# Nanobody recognition of a DUF1493 family protein

The target is a DUF1493 family protein from Cytophagales.

Target sequence: MDNLERLTVLLEKHGVNRSKIKLTSTIQSFGFGPDEIDDFFDEFGETFHIDGKNYNYYDYFFEMVHPIYMIKDVYNRVFYPSKIKKLEITIDHLLRVIESGEWFKPIQQ

Starting nanobody, numbered sequentially like the target: QVQLQESGGGLVQAGGSLRLSCAASGNTSRIFSMGWYRQAPGKEREFVAAISRGGRTSYADSVKGRFTISRDNAKNTVYLQMNSLKPEDTAVYYCASLWRGYWGQGTQVTVSS

The two are predicted to dock like this:
Amino acid sequence: MDNLERLTVLLEKHGVNRSKIKLTSTIQSFGFGPDEIDDFFDEFGETFHIDGKNYNYYDYFFEMVHPIYMIKDVYNRVFYPSKIKKLEITIDHLLRVIESGEWFKPIQQ
Amino acid sequence: QVQLQESGGGLVQAGGSLRLSCAASGNTSRIFSMGWYRQAPGKEREFVAAISRGGRTSYADSVKGRFTISRDNAKNTVYLQMNSLKPEDTAVYYCASLWRGYWGQGTQVTVSS
């Protein structure tokens, strides 16, 4: 089973319809909540033996469930505008991470 | 902020058994996937076994049928039951979450012929 098929099976297990899984699809487009994102990436790393040392949740996702995180987002918007921009994670990027064995940031488009 | 502590290593004769434990402490409010890795002197660290949050297991080919990984979430502990041990299983065994970067200090397993 190739890595795209293995990744597709994993995404389906986490509730993603197979028809939405294309190389250009983004993890952000699948409607995951914060806990679902954490569950998916925990299992992704375990399944494919990925070193997650360089993974930072806040590079990709906002934290909207706690008031202190909302205040931090406003602070960054005003004082550090580059920090409010969130990188997209495509299926293609996940395949490249699987091949490398460690997380690295996607190239911003 | 999770600390992992291995225990249960030691010296055993070939064909024997050991059970390793990995206790997680600190900020353990969320259950996460855990694995066992081993490193023999002069060799690269290698994957042994892993268990997901939901209990799904996977094994390196070299240990399938001989080793069993399990977990007790109430105790925040993961186990590795090692049966039919061979001298080539001699290594330092580490429990870890590779994705999250948590590593134990390692426990020595020595299998004599």

All structures and effects described here are computed predictions for the binding interface, not measurements.

## Trial 1

The nanobody mutations Arg30→Lys and Ser52→Asn have a strongly negative predicted effect against the starting design, which remains the baseline. In CDR1, Arg30 forms salt bridges with the target's Asp35, Asp38 and Asp39, whereas lysine holds no stable contact and the pose shifts. Asn52, like serine, only grazes the target's Glu46. Arginine's broad guanidinium group may span several carboxylates better than lysine's single amine.

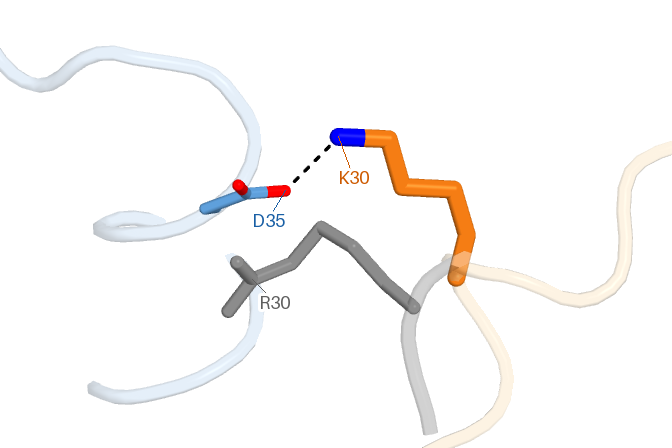
Arg30→Lys near target Asp35, with the old side chain overlaid in gray, the new one in orange and the target in blue. The close-ups each come from a single predicted structure, whose polar contacts are dashed; the text follows the consensus of the predictions, so the two can differ.

## Trial 2

For Phe32→Tyr with Arg53→Ile, the predicted effect is also strongly negative. Tyr32 gains packing against the target's Asp38. In CDR2, Ile53 still lies against the target's Asp42 but cannot make arginine's salt bridges to Asp38 and Asp39. Losing charge beside this acidic helix is the likelier cost.

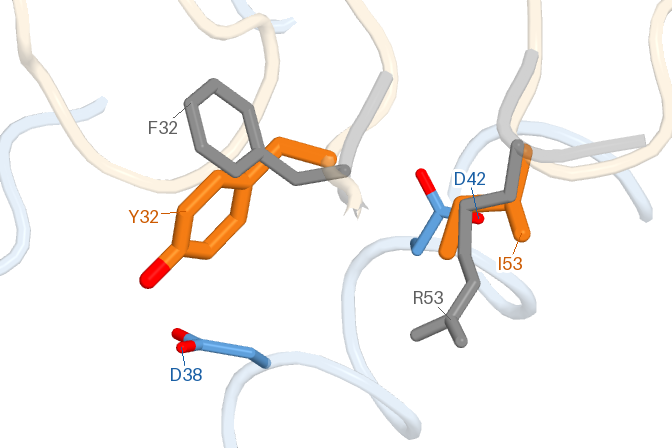
Arg53→Ile and Phe32→Tyr near target Asp38 and Asp42.

## Trial 3

Phe32→Arg and Leu98→Phe give a large negative effect. In the baseline, Phe32 brushes the target's Asp42, and Leu98 of CDR3 rests on its His49, Ile50 and Asp51. The variant cannot be placed reliably, so its contacts offer no explanation.

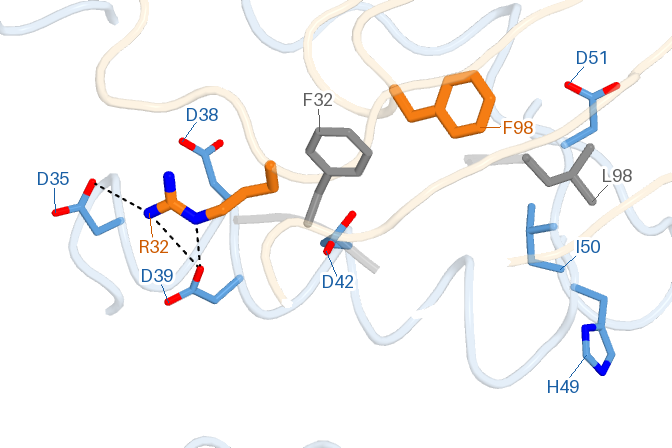
Phe32→Arg and Leu98→Phe with target Asp35, Asp38, Asp39, Asp42 and His49 to Asp51.

## Trial 4

The predicted effect of Ala50→Phe and Leu98→Val is negative. Phe50 extends alanine's contact with the target's Glu46 to Glu43, while the shorter Val98 leaves His49 to Asp51 for Gly45. The pose shifts, and the binder's Tyr37 gains a hydrogen bond to Glu46, but Arg30 loses its bridge to Asp39. The new contacts apparently do not repay those lost.

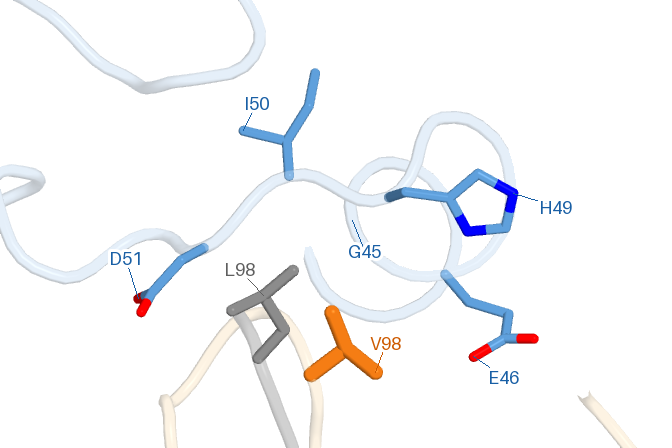
Leu98→Val near target Gly45, Glu46 and His49 to Asp51.

## Trial 5

Arg56→Ser with Arg100→Asn has a strongly negative effect. The binder's Arg56 pairs with the target's Glu43, albeit near the like-charged Lys13, and Arg100 bridges Asp38 and Asp42. No dependable pose emerges, perhaps because two positive charges are withdrawn from an acidic surface.

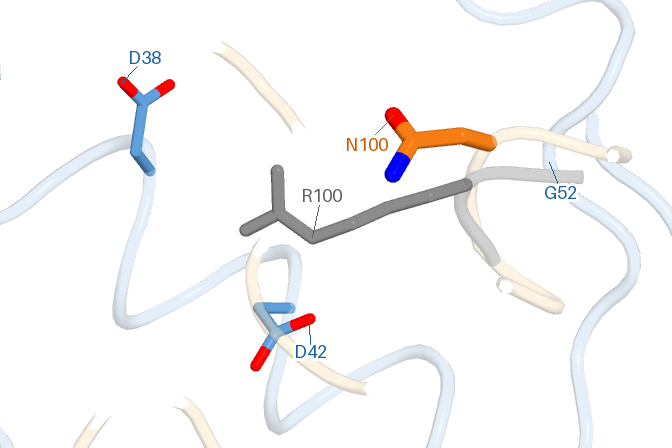
Arg100→Asn with target Asp38, Asp42 and Gly52.

## Trial 6

With Ser52→Tyr and Trp99→Tyr, the predicted effect is positive. The binder's Tyr52 reaches farther than serine and hydrogen-bonds to the backbone of the target's Gly52. Tyr99 keeps tryptophan's packing on the target's Phe41, Gly52 and Tyr55, trades Gly45, Ile50 and Trp103 for Asp38 and Asp42, and loses a backbone hydrogen bond to Gly52.

Elsewhere, Arg56 gains a hydrogen bond to the target's Ile50 backbone, and Arg100 reaches Pro34 and Asp35. The benefit may lie in this wider rearrangement. Both mutations enter the baseline.

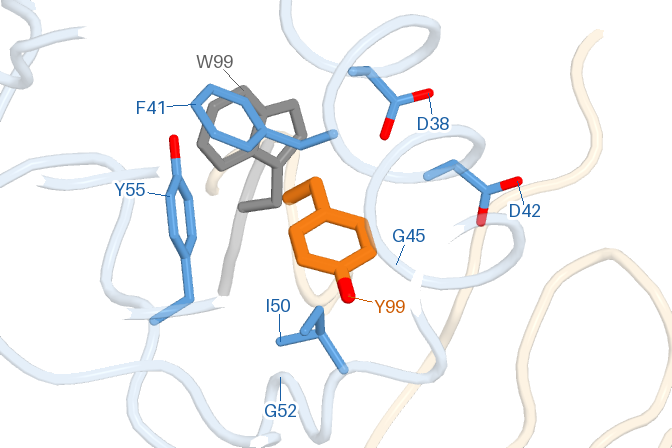
Trp99→Tyr among target Asp38, Phe41, Asp42, Gly45, Ile50, Gly52 and Tyr55.

## Trial 7

Leu98→Ile and the reversion Tyr99→Trp have a positive effect. Ile98 packs against the target's Gly52, which leucine only skims in the baseline. Trp99 covers the same five residues as tyrosine, and its larger ring may fit them more closely, although Arg100 loses its bridge to the target's Asp35. The baseline now carries Tyr52, Ile98 and the original Trp99.

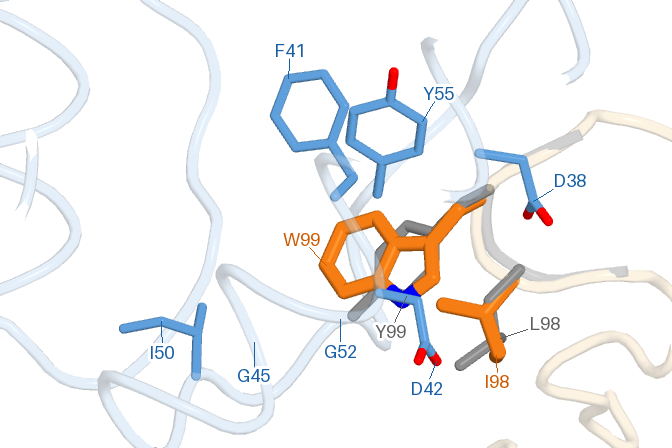
Tyr99→Trp and Leu98→Ile near target Asp38, Phe41, Asp42, Gly52 and Tyr55.

## Trial 8

A large negative effect follows Tyr52→Phe and Ser58→Lys. Lacking the hydroxyl, Phe52 loses the bond to the target's Gly52 and lies against Asp42 and Glu46. Lys58, replacing a serine that hardly meets the target, forms a salt bridge with Glu46. The pose shifts, and Arg30 loses its bridge to Asp39 and its backbone bond to Asp35. The new ion pair may favor a poorer overall fit.

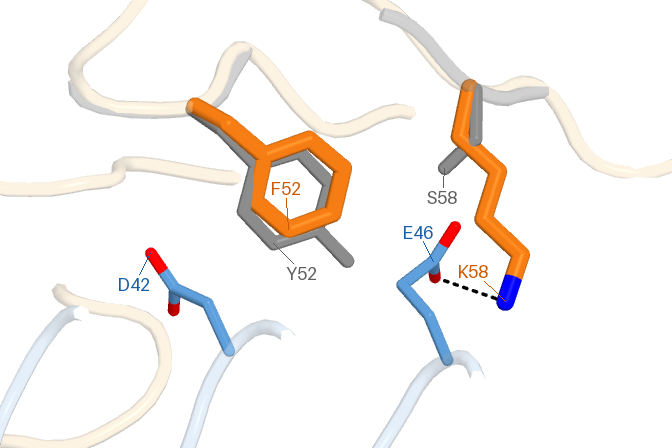
Tyr52→Phe and Ser58→Lys near target Asp42 and Glu46.

## Trial 9

Tyr52→Thr and Arg56→Leu are strongly negative in their predicted effect. Thr52 has no lasting contact. In the baseline, Arg56 hydrogen-bonds to the backbone of the target's Gly45 and Ile50 and pairs with Glu46, whereas leucine merely grazes His49. Both CDR2 anchors are lost, which plausibly explains the decline.

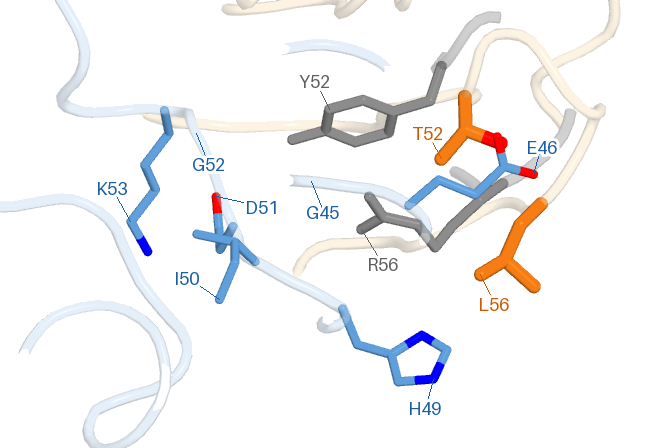
Tyr52→Thr and Arg56→Leu near target Gly45, Glu46 and His49 to Lys53.

## Trial 10

The pair Arg30→Ser and Ser33→Tyr has a strongly negative effect. Ser30 offers one hydrogen bond to the target's Asp39 in place of three salt bridges. Tyr33 exchanges serine's bond to Asp42 for one to the target's Gly52 backbone. As the pose shifts, the binder's Tyr52 moves its bond to Ile50 and its Arg53 lets go of Asp38 and Asp39, suggesting a weakened hold on the helix.

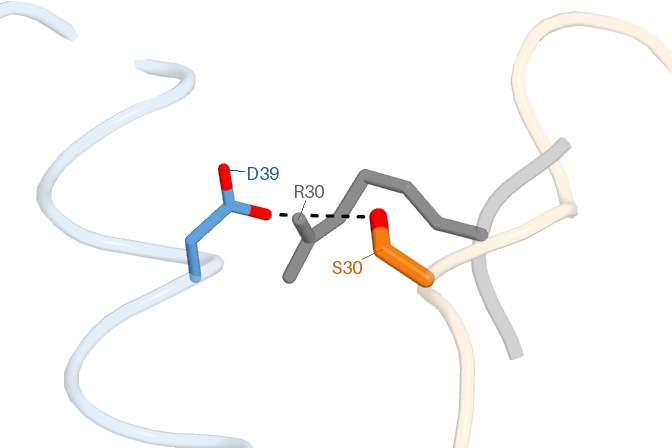
Arg30→Ser near target Asp39.

## Trial 11

For Ser33→Arg and Ile98→Met, the effect is large and negative. The baseline residues contact the target's Asp42 and Gly52, respectively. The variant's placement is too uncertain to show why the longer side chains fare poorly.

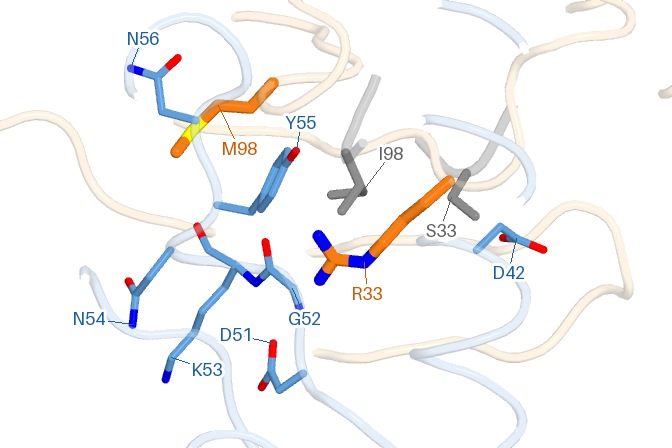
Ser33→Arg and Ile98→Met, laid onto the baseline pose, with target Asp42 and Asp51 to Asn56.

## Trial 12

Arg30→Tyr with Phe32→Ile gives a negative effect. Tyr30 only brushes the target's Asp39, and Ile32 gives up phenylalanine's packing on Asp38 for a glancing contact with Asp42. The binder's Arg53 also loses Asp38. New hydrogen bonds from its residues 33, 52 and 54 seem insufficient to replace the salt bridges.

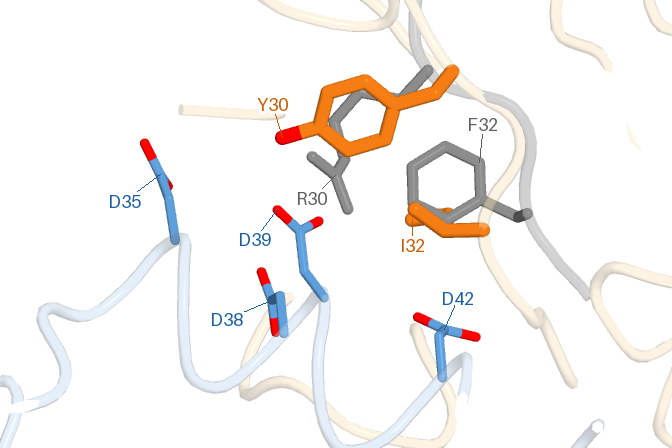
Arg30→Tyr and Phe32→Ile near target Asp35, Asp38, Asp39 and Asp42.

## Trial 13

The predicted effect of Arg100→Lys and Gly101→Ser is strongly negative. In the baseline, Arg100 lies against the target's Pro34 and Asp38, and Gly101 skims its Tyr57 and Tyr58. Charge is preserved, yet no reliable pose is found. Arginine's shape or glycine's backbone freedom may matter, but contacts cannot decide this.

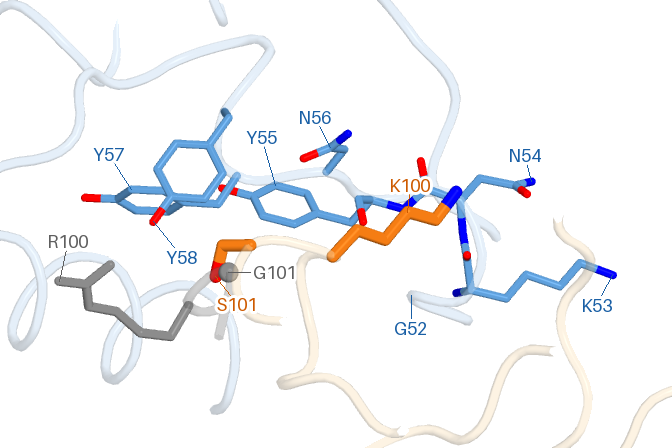
Arg100→Lys and Gly101→Ser, laid onto the baseline pose, with target Gly52 to Tyr58.

## Trial 14

Ser33→Asn and Arg56→Tyr produce a large negative effect. Asn33 preserves the hydrogen bond to the target's Asp42, but Tyr56 retains none of arginine's contacts. The binder's Arg53 picks up the target's Glu46, while both it and Arg30 lose their bridges to Asp38. Position 56 is the more evident suspect.

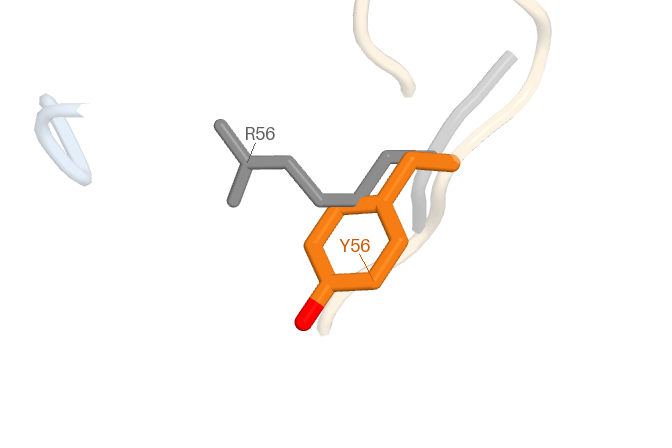
Arg56→Tyr, with no target residue close enough to draw.

## Trial 15

With Tyr52→Lys and Arg53→Lys, the predicted effect is negative. The binder's Lys52 trades the bond to the target's Gly52 for a salt bridge with Glu46. Its Lys53 keeps the bridges to Asp38 and Asp39 but not Asp42. Arg30, Tyr37 and Arg56 each lose a hydrogen bond to the target's backbone, so added charge appears a poor substitute for this network.

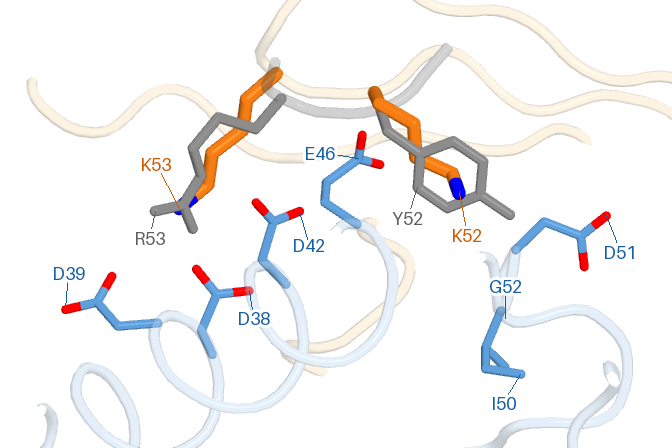
Arg53→Lys and Tyr52→Lys near target Asp38, Asp39, Asp42, Glu46 and Ile50 to Gly52.

## Trial 16

Arg56→Lys and Arg100→Ile have a strongly negative effect. Ile100 keeps the packing on the target's Pro34 and Asp38 and adds Tyr57, though without a positive charge. Lys56 keeps its charge but finds no stable partner, suggesting that arginine's several hydrogen-bond donors matter there.

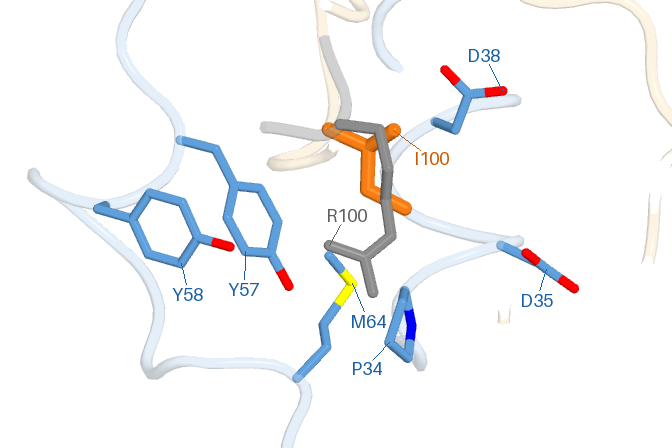
Arg100→Ile near target Pro34, Asp35, Asp38, Tyr57, Tyr58 and Met64.

## Trial 17

For Ile98→Leu and Arg100→Asn, the effect is strongly negative. Leu98 only grazes the target's Ile50 and Gly52, and Asn100 loses arginine's packing. The pose shifts, bringing Trp99 onto the target's Gly45 and Ile50 but costing the binder's Arg53 its bridges to Asp38 and Asp42. These CDR3 residues may help position the other loops.

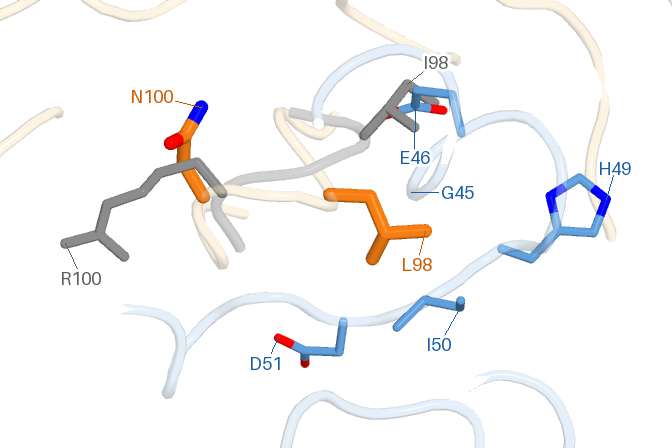
Arg100→Asn and Ile98→Leu with target Gly45, Glu46 and His49 to Asp51.

## What the target asks of a binder

The best design is that of trial 7, which differs from the start only by Ser52→Tyr and Leu98→Ile. Together they have a large positive predicted effect, and the interface is modelled with confidence.

Final sequence: QVQLQESGGGLVQAGGSLRLSCAASGNTSRIFSMGWYRQAPGKEREFVAAIYRGGRTSYADSVKGRFTISRDNAKNTVYLQMNSLKPEDTAVYYCASIWRGYWGQGTQVTVSS

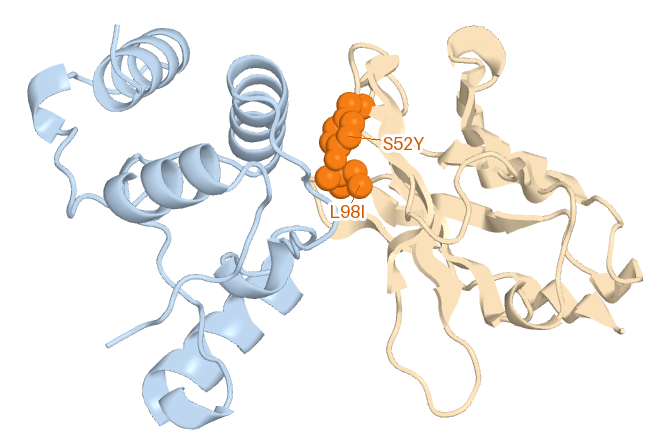
The final complex, with the target pale blue, the binder pale orange and the mutated side chains as orange spheres.

Because every trial pairs two mutations, preferences at single positions are inferences. The predictions favor arginines at binder positions 30 and 53, facing the target's helical Asp35, Asp38, Asp39 and Asp42. They also favor Arg56, which joins the target's Glu46 to nearby backbone, and Arg100 against Pro34 and Asp38. Beside these, the binder's Phe32 covers Asp38 and its small Ser33 hydrogen-bonds to Asp42.

The target's loop around Gly52 appears to want hydrogen bonds and close packing. The binder's Tyr52 supplies a far-reaching hydroxyl and Ile98 a branched hydrophobic surface, while framework Tyr37 and Phe47 lie against the target's Lys53. Position 99 suits an aromatic ring over the target's Phe41 and Tyr55, with tryptophan in the best design.

The predictions argue against replacing any of the four arginines, even with lysine, enlarging Ser33, removing the Tyr52 hydroxyl, or adding lysines that pair with Glu46 at the expense of established contacts.